Student: The target is holo-[acyl-carrier-protein] synthase from Clostridia.

Target sequence: MVIGVGTDLVEIQRMKRACERDSFMAYTFTEQERRQARESISSLAGDFAVKEAVAKALGTGFRGFGPKAIEALRDELGKPYVKLYDGAAKRARELGIREIQVSISNTREHALAFAVAQGEGSGENEVFIDGKTGKSRRCLFHGEDENSLYGADGEGSSGGGSEYSGDDR

Starting binder: GDDDDEERERRIDRVLREIKREMRATAEMINELAQRPDAPKSPENQRELYRLIRELADLVQQFIAYAKEKERLRQ

Folding the sequences together gives this model.
């Protein structure tokens, strides 16, 4: 069964500025994530978006644990997956989460992550992240000038060094 | 002309902002519904959760499609 979901959108230029700070890099990414990204800001933006999306799916943001507690990795086929540690793992166990599925989509300007946290019996009702659902609803265009993304504490993904502290709402 | 391309880009930016708002709102609805104490025992509630998740996935794909269209205009 579905226990939680999260999305996060990271603007790559804002991630680039955040990553210029060694303290941000050391606080946010594990060595394995940094090696995996091979200095690609686009890859790091995807990893960060996953961390924030998963934190939202846990219902806490980064309260009680930091972003390293959610490690965003790739398997041998290149598919993203997560490992949870410390307070993030504790929170997942409290919620009865047995798996978290994640997806990352990049454009030149954005990295978008989507996380679905599921518990026991959830495999019987497969969650599908492919974008082929079609026309179950309409997009309404009336809101304007909203340009932010939520971050760790419900703040946006664009809140990295300069952006991640107050963005991604 | 350049003015037409700039106008299309501004329209795409408005669409992207609206999709982002809708993604946020849909994720919030899913999480609120999933956290209700009776959610696991209600087949109707579970069907609605999966419907909303499919809608969220569709919004994600729409965002990517419009973001790529914006990139095409700037090439």
């Amino acid at each position: 069964m579905v226990i939680g979901v999260g999305t996060d959108l990271v603007e790559i230029q804002r991630m680039k500025r955040a990553c210029e700070r060694d303290s941000f890099m050391a606080y946010t990414f594990t060595e394995q994530e940094r090696r995996q990204a091979r200095e690609s800001i686009s890859s790091l933006a995807g990893d960060f978006a996953v961390k924030e999306a998963v934190a939202k799916a846990l219902g806490t943001g980064f309260r009680g644990f930091g972003p390293k507690a959610i490690e965003a990795l790739r398997d041998e086929l290149g598919k993203p997956y997560v490992k949870l540690y410390d307070g993030a793992a504790k929170r997942a166990r409290e919620l009865g989460i047995r798996e978290i599925q994640v997806s990352i989509s990049n454009t030149r300007e954005h990295a978008l992550a989507f996380a679905v946290a599921q518990g026991e019996g959830s495999g019987e009702n497969e969650v599908f992240i492919d974008g082929k659902t079609g026309k179950s609803r309409r997009c309404l265009f009336h809101g304007e000038d909203e340009n932010s993304l939520y971050g760790a504490d419900g703040e946006g993904s664009s809140g990295g060094g300069s952006e991640y502290s107050g963005d991604d709402r | 002309g350049d003015d037409d391309d700039e106008e299309r880009e501004r329209r795409i930016d408005r669409v992207l902002r609206e999709i982002k708002r809708e993604m946020r709102a849909t994720a919030e609805m899913i999480n609120e519904l999933a956290q209700r104490p009776d959610a696991p025992k209600s087949p109707e509630n579970q069907r609605e959760l999966y419907r909303l998740i499919r809608e969220l996935a569709d919004l994600v794909q729409q965002f990517i499609a419009y973001a790529k269209e914006k990139e095409r205009l700037r090439q």

Tutor: Every structure and binding effect here is a model's prediction, presumably a reasonable guess, and none is a measurement.

Student: The first trial makes L56->I and E71->D in the binder's second helix. L56 rests on target T7 and F114, while E71 hydrogen-bonds to target T107 and the R108 backbone. What is the expected affinity change?

Tutor: A predicted decrease, with no reliable placement of the binder. Branching near the backbone or a shorter acid might spoil the fit. The starting design remains our reference, the best so far.

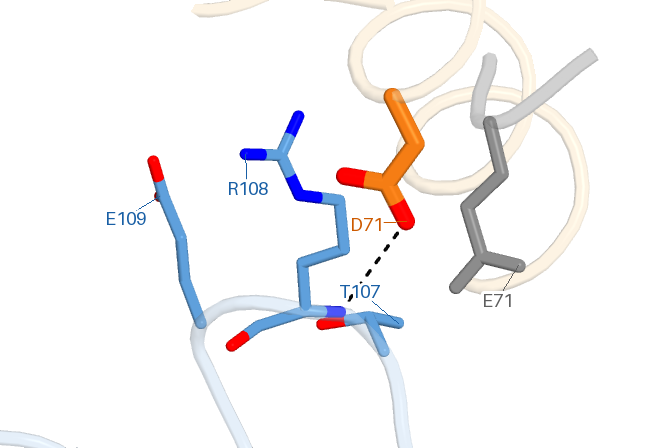
E71->D beside target T107, R108 and E109, with the old side chain gray, the new one orange and target residues blue. Dashes in these pictures mark polar contacts in a single prediction; the text follows the consensus of the predictions, so the two can differ.

Student: In the same helix, L49 grazes target V2 and Q61 has no lasting contact. Are L49->Y and Q61->G predicted to engage the target more strongly?

Tutor: No, less strongly in the model, and the pose becomes uncertain. Tyrosine may be too large there, or glycine may loosen the helix. Neither is kept.

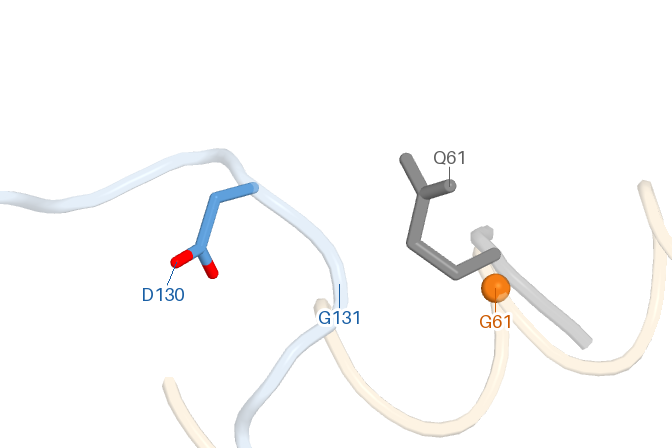
Q61->G near target D130 and G131, with the variant overlaid on the earlier pose.

Student: A27, in the first helix, brushes target V5, and Q46, in the second, brushes target M1 and V2. Do A27->E and Q46->N reduce predicted affinity?

Tutor: No, they raise it greatly in the prediction, and both enter the reference. The binder shifts, and E27 lies against target V5 and G6, hydrogen-bonding to T7 and its backbone. N46 only grazes target M1. Glutamate's reach to a strand that alanine hardly touches is the likelier explanation, though the mutations come together.

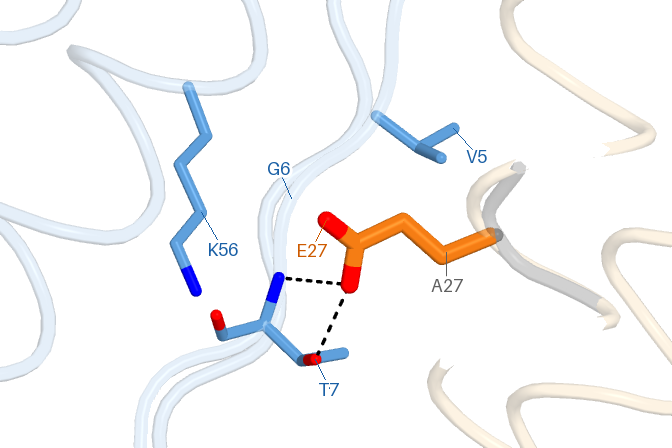
A27->E beside target V5, G6, T7 and K56, with the old binder overlaid on the new pose.

Student: Now R54->H and L56->D, in the second helix. R54 skims target L140, and L56 sits on target T7 and F114. If built, would this variant be expected to beat the reference?

Tutor: Probably not; it is predicted to fall far short. In a shifted pose, H54 skims target F128, and D56 keeps F114 but loses T7. Burying a charge against an aromatic ring probably costs more than the new hydrogen bonds elsewhere repay. The reference stands.

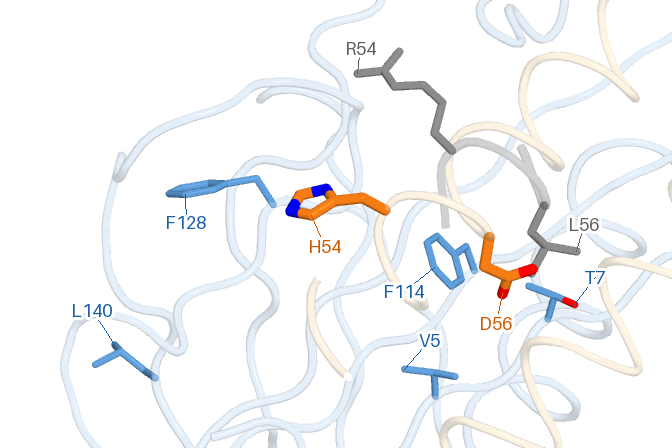
L56->D and R54->H with target V5, T7, F114, F128 and L140.

Student: A34, in the first helix, nestles against target I3, while loop residue K41 has no regular partner. With A34->Q and K41->R, is predicted binding less or more avid?

Tutor: Much less avid, by the prediction, so both are dropped. Q34 hydrogen-bonds to the target's V2 backbone but gives up I3, and R41 finds no partner. The binder moves and E27 leaves target V5, suggesting that position 34 has room only for something small.

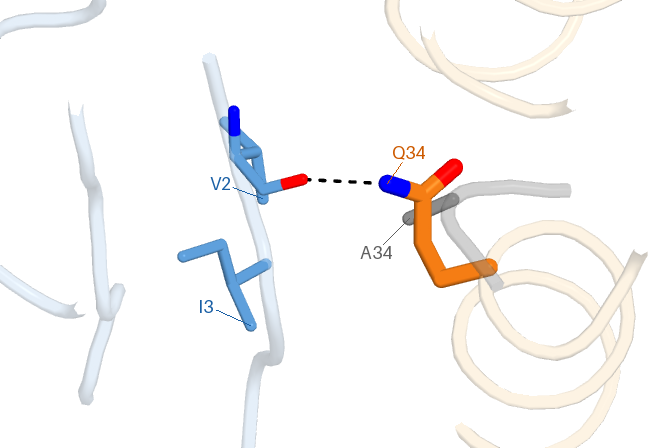
A34->Q beside target V2 and I3.

Student: Y50, in the second helix, lightly touches target G131 and L140, and L56 contacts target T7 and F114. What affinity change is expected from Y50->S and L56->I?

Tutor: A computed decrease, so the reference stays. The pose shifts, S50 just reaches target N125 and V127, and I56 retains F114 without T7. Both isoleucine and aspartate lose T7, so leucine's shape may matter, although removing the tyrosine ring could also contribute.

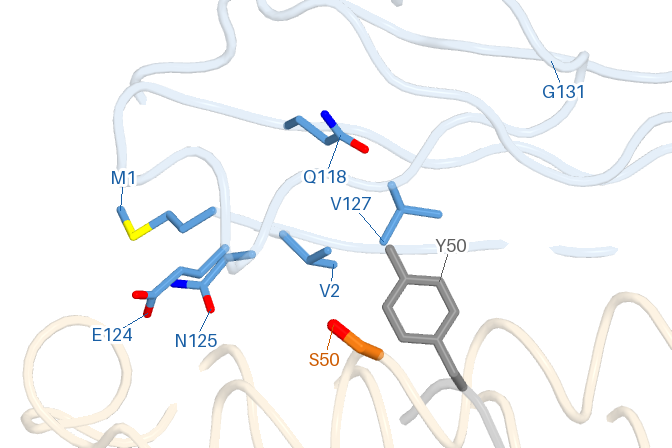
Y50->S with target M1, V2, Q118, E124, N125, V127 and G131.

Student: E27 lies on target V5 and G6 and bonds to T7. F63, in the second helix, covers target L9 and L112. Should E27->K and F63->W give stronger predicted engagement?

Tutor: No, far weaker in the model, with no dependable pose, and neither is kept. Lysine cannot accept glutamate's hydrogen bonds and brings positive charge near target K56. This pairing cannot tell us what tryptophan does alone.

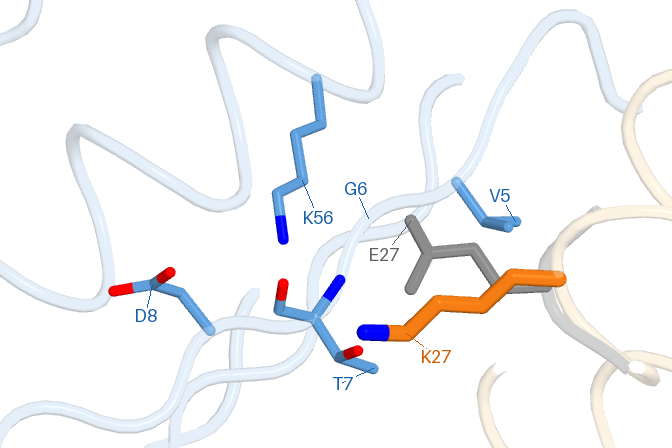
E27->K near target V5, G6, T7, D8 and K56, with the variant overlaid on the earlier pose.

Student: K41 still lacks a partner, and E71 leans on target R108 and bonds to its backbone. Do K41->F and E71->Q lower predicted affinity?

Tutor: Yes, the predicted drop is large, and the reference holds. The pose moves, but Q71 keeps those contacts and F41 makes no stable ones, so the contacts don't explain it. Losing a negative charge near target R108, or exposing a greasy ring, might be responsible.

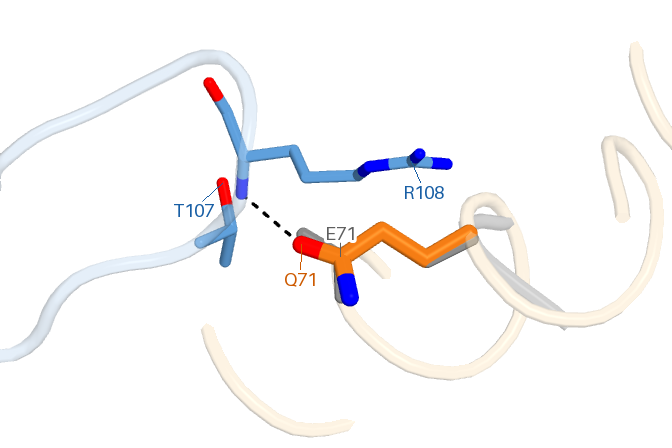
E71->Q beside target T107 and R108, with the old binder overlaid on the new pose.

Student: I30, in the first helix, presses on target V5. K68, in the second, grazes target N106 and T107. Would a binder with I30->P and K68->Y be expected to outdo the reference?

Tutor: Probably not; the model puts it far behind and cannot place it with confidence. Proline likely disrupts the helix and removes a hydrophobic contact, though tyrosine's share is unknown. Both are discarded.

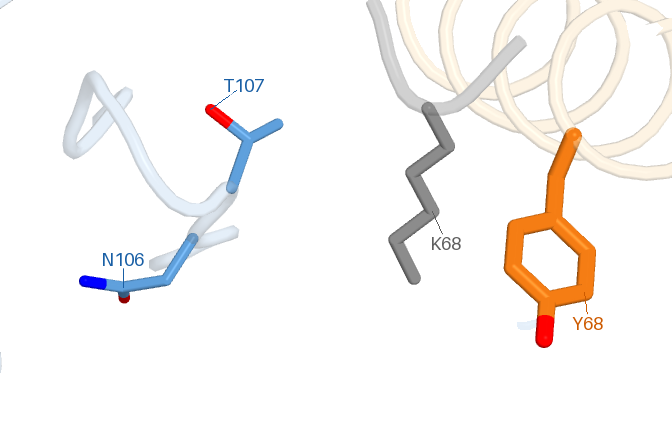
K68->Y near target N106 and T107, with the variant overlaid on the earlier pose.

Student: Take E27->R and Y50->H. E27 holds target V5, G6 and T7, while Y50 skims target G131 and L140. Is this variant predicted to bind less or more avidly?

Tutor: Far less avidly in the prediction, with no trustworthy pose, so nothing carries forward. Both variants with a positive residue at 27 fare this way, suggesting a need for a hydrogen-bond acceptor, though each carries another mutation.

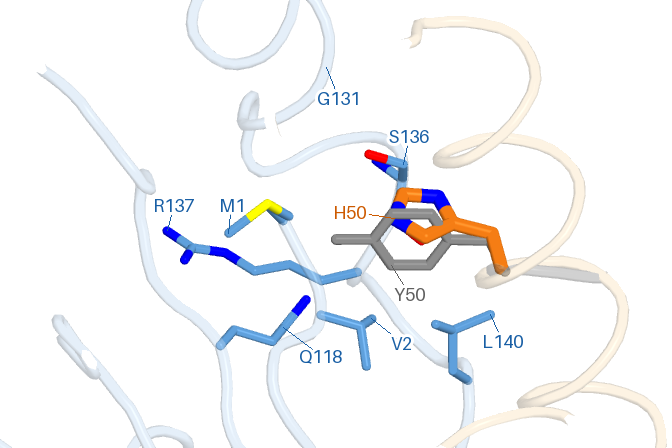
Y50->H near target M1, V2, Q118, G131, S136, R137 and L140, with the variant overlaid on the earlier pose.

Student: Q35, in the first helix, has no consistent contact, and loop residue P40 brushes target M1. What is the expected affinity change for Q35->R and P40->E?

Tutor: A predicted increase, making this the reference. The binder shifts and R35 hydrogen-bonds to the backbone of target K56 and A57. E40 has no steady partner, and binder I53 leaves target V5. Arginine's long reach to backbone carbonyls plausibly helps, but its effect isn't isolated.

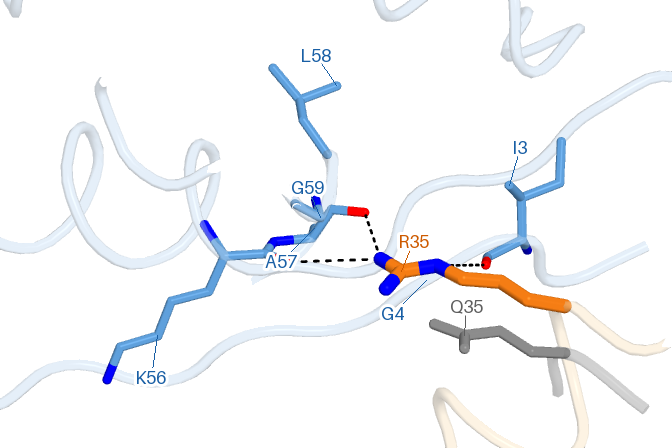
Q35->R with target I3, G4, K56, A57, L58 and G59.

Student: R35 now bonds to the target's K56 and A57 backbone, and Y50 rests on target V127. Will R35->Y and Y50->F strengthen predicted binding?

Tutor: No, it is modelled as much weaker, so we keep the reference. Y35 lies on target I3 and G59 and bonds to the A57 and G59 backbone, while F50 hardly reaches V127. New contacts evidently guarantee nothing; the loss of arginine's charge or of the hydroxyl at 50 may outweigh them.

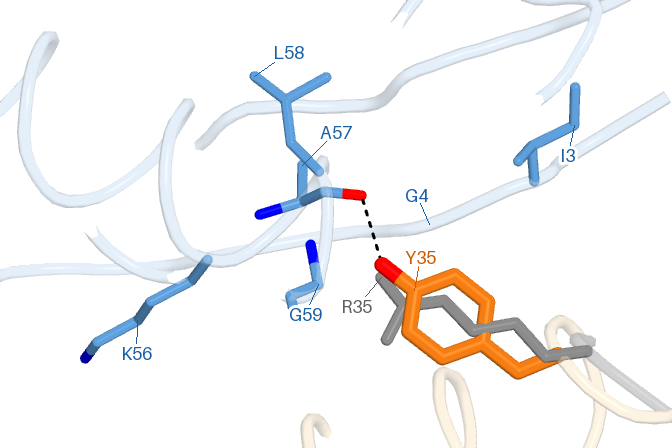
R35->Y with target I3, G4, K56, A57, L58 and G59.

Student: I53, in the second helix, fits against target V2 and V127. Does I53->F alone reduce predicted affinity?

Tutor: Yes, the model has it falling sharply, and no convincing pose remains. The rigid ring is probably too bulky for the space among these valines. Isoleucine stays.

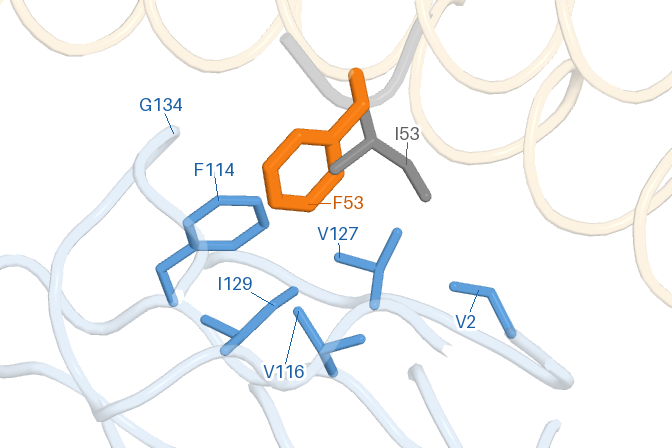
I53->F with target V2, F114, V116, V127, I129 and G134.

Student: F63 lies over target L9 and L112. Would a variant with only F63->W be expected to beat the reference?

Tutor: Most likely, yes; predicted binding improves, and it becomes the reference. W63 keeps both leucines and adds target H110, so this site seems to have room for a broader ring. That points to E27->K as the trouble in the earlier pairing, although the reference has changed since.

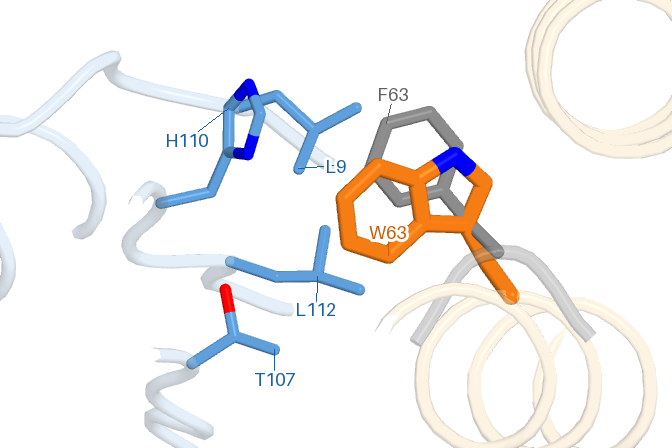
F63->W with target L9, T107, H110 and L112.

Student: In the second helix, L49 grazes target V2, and V60 sits on target L112 and F114. With L49->A and V60->I, is predicted binding less or more avid?

Tutor: More avid, as modelled, and both are kept. A49 settles on target V2, and I60 keeps valine's partners. Binder A34 and N46 also gain contact with V2, and Y50 bonds to target Q118, while M23 loses target T7 and E27 loses V5. Alanine may let the helix approach more closely while isoleucine fills more space, but their effects can't be separated.

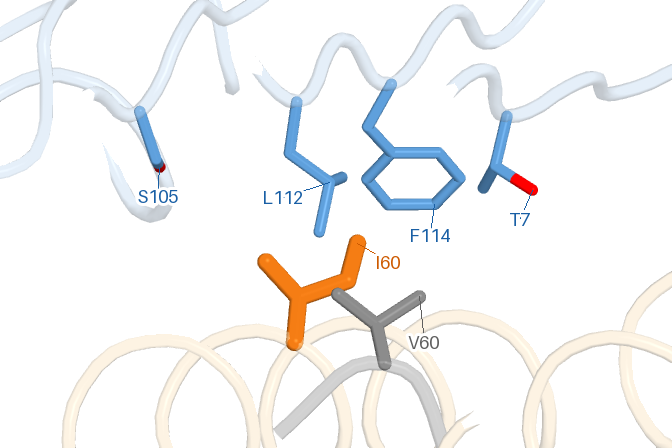
V60->I with target T7, S105, L112 and F114.

Student: Which design comes out best overall?

Tutor: This last one, with A27->E, Q35->R, P40->E, Q46->N, L49->A, V60->I and F63->W. It has a confident modelled interface and is predicted to bind far better than the start.

Final binder: GDDDDEERERRIDRVLREIKREMRATEEMINELARRPDAEKSPENNREAYRLIRELADLIQQWIAYAKEKERLRQ

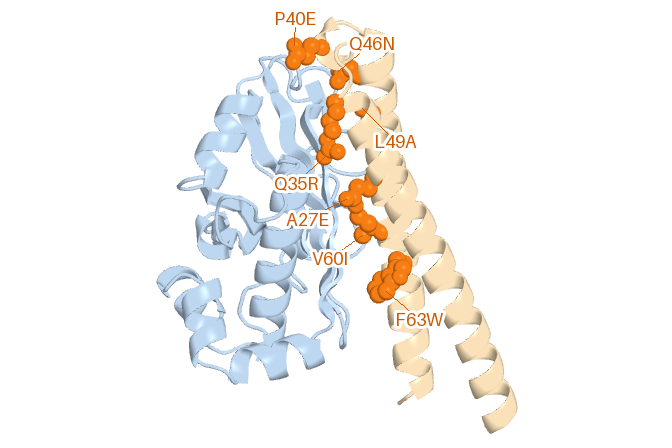
The final complex, with the target pale blue, the binder pale orange and side chains that differ from the start as orange spheres.

Student: What does this target want from a binder?

Tutor: The predictions favor fitted hydrophobic side chains across its strands. Binder I30, I53, L56, I60 and I64 together cover target V2, V5, T7, L112 and F114, and the broad ring of W63 spans target L9, H110 and L112. Small residues seem to suit binder positions 34 and 49, beside target V2.

Around that core, they favor polar anchors: E27 on target T7, N31 and N46 on the target's V5 and V2 backbone, Y50 on target Q118, and E71 and R74 on the target's T107 to E109 loop. R35 arrives with a predicted gain, but its bonds are not among the final contacts, so its role is less certain.

They argue against extra bulk at binder position 53 most directly. On the weaker evidence of paired mutations, avoid positive charge at 27, charge or early branching at 56, proline at 30, larger residues at 34 or 49, and replacing Y50 or E71.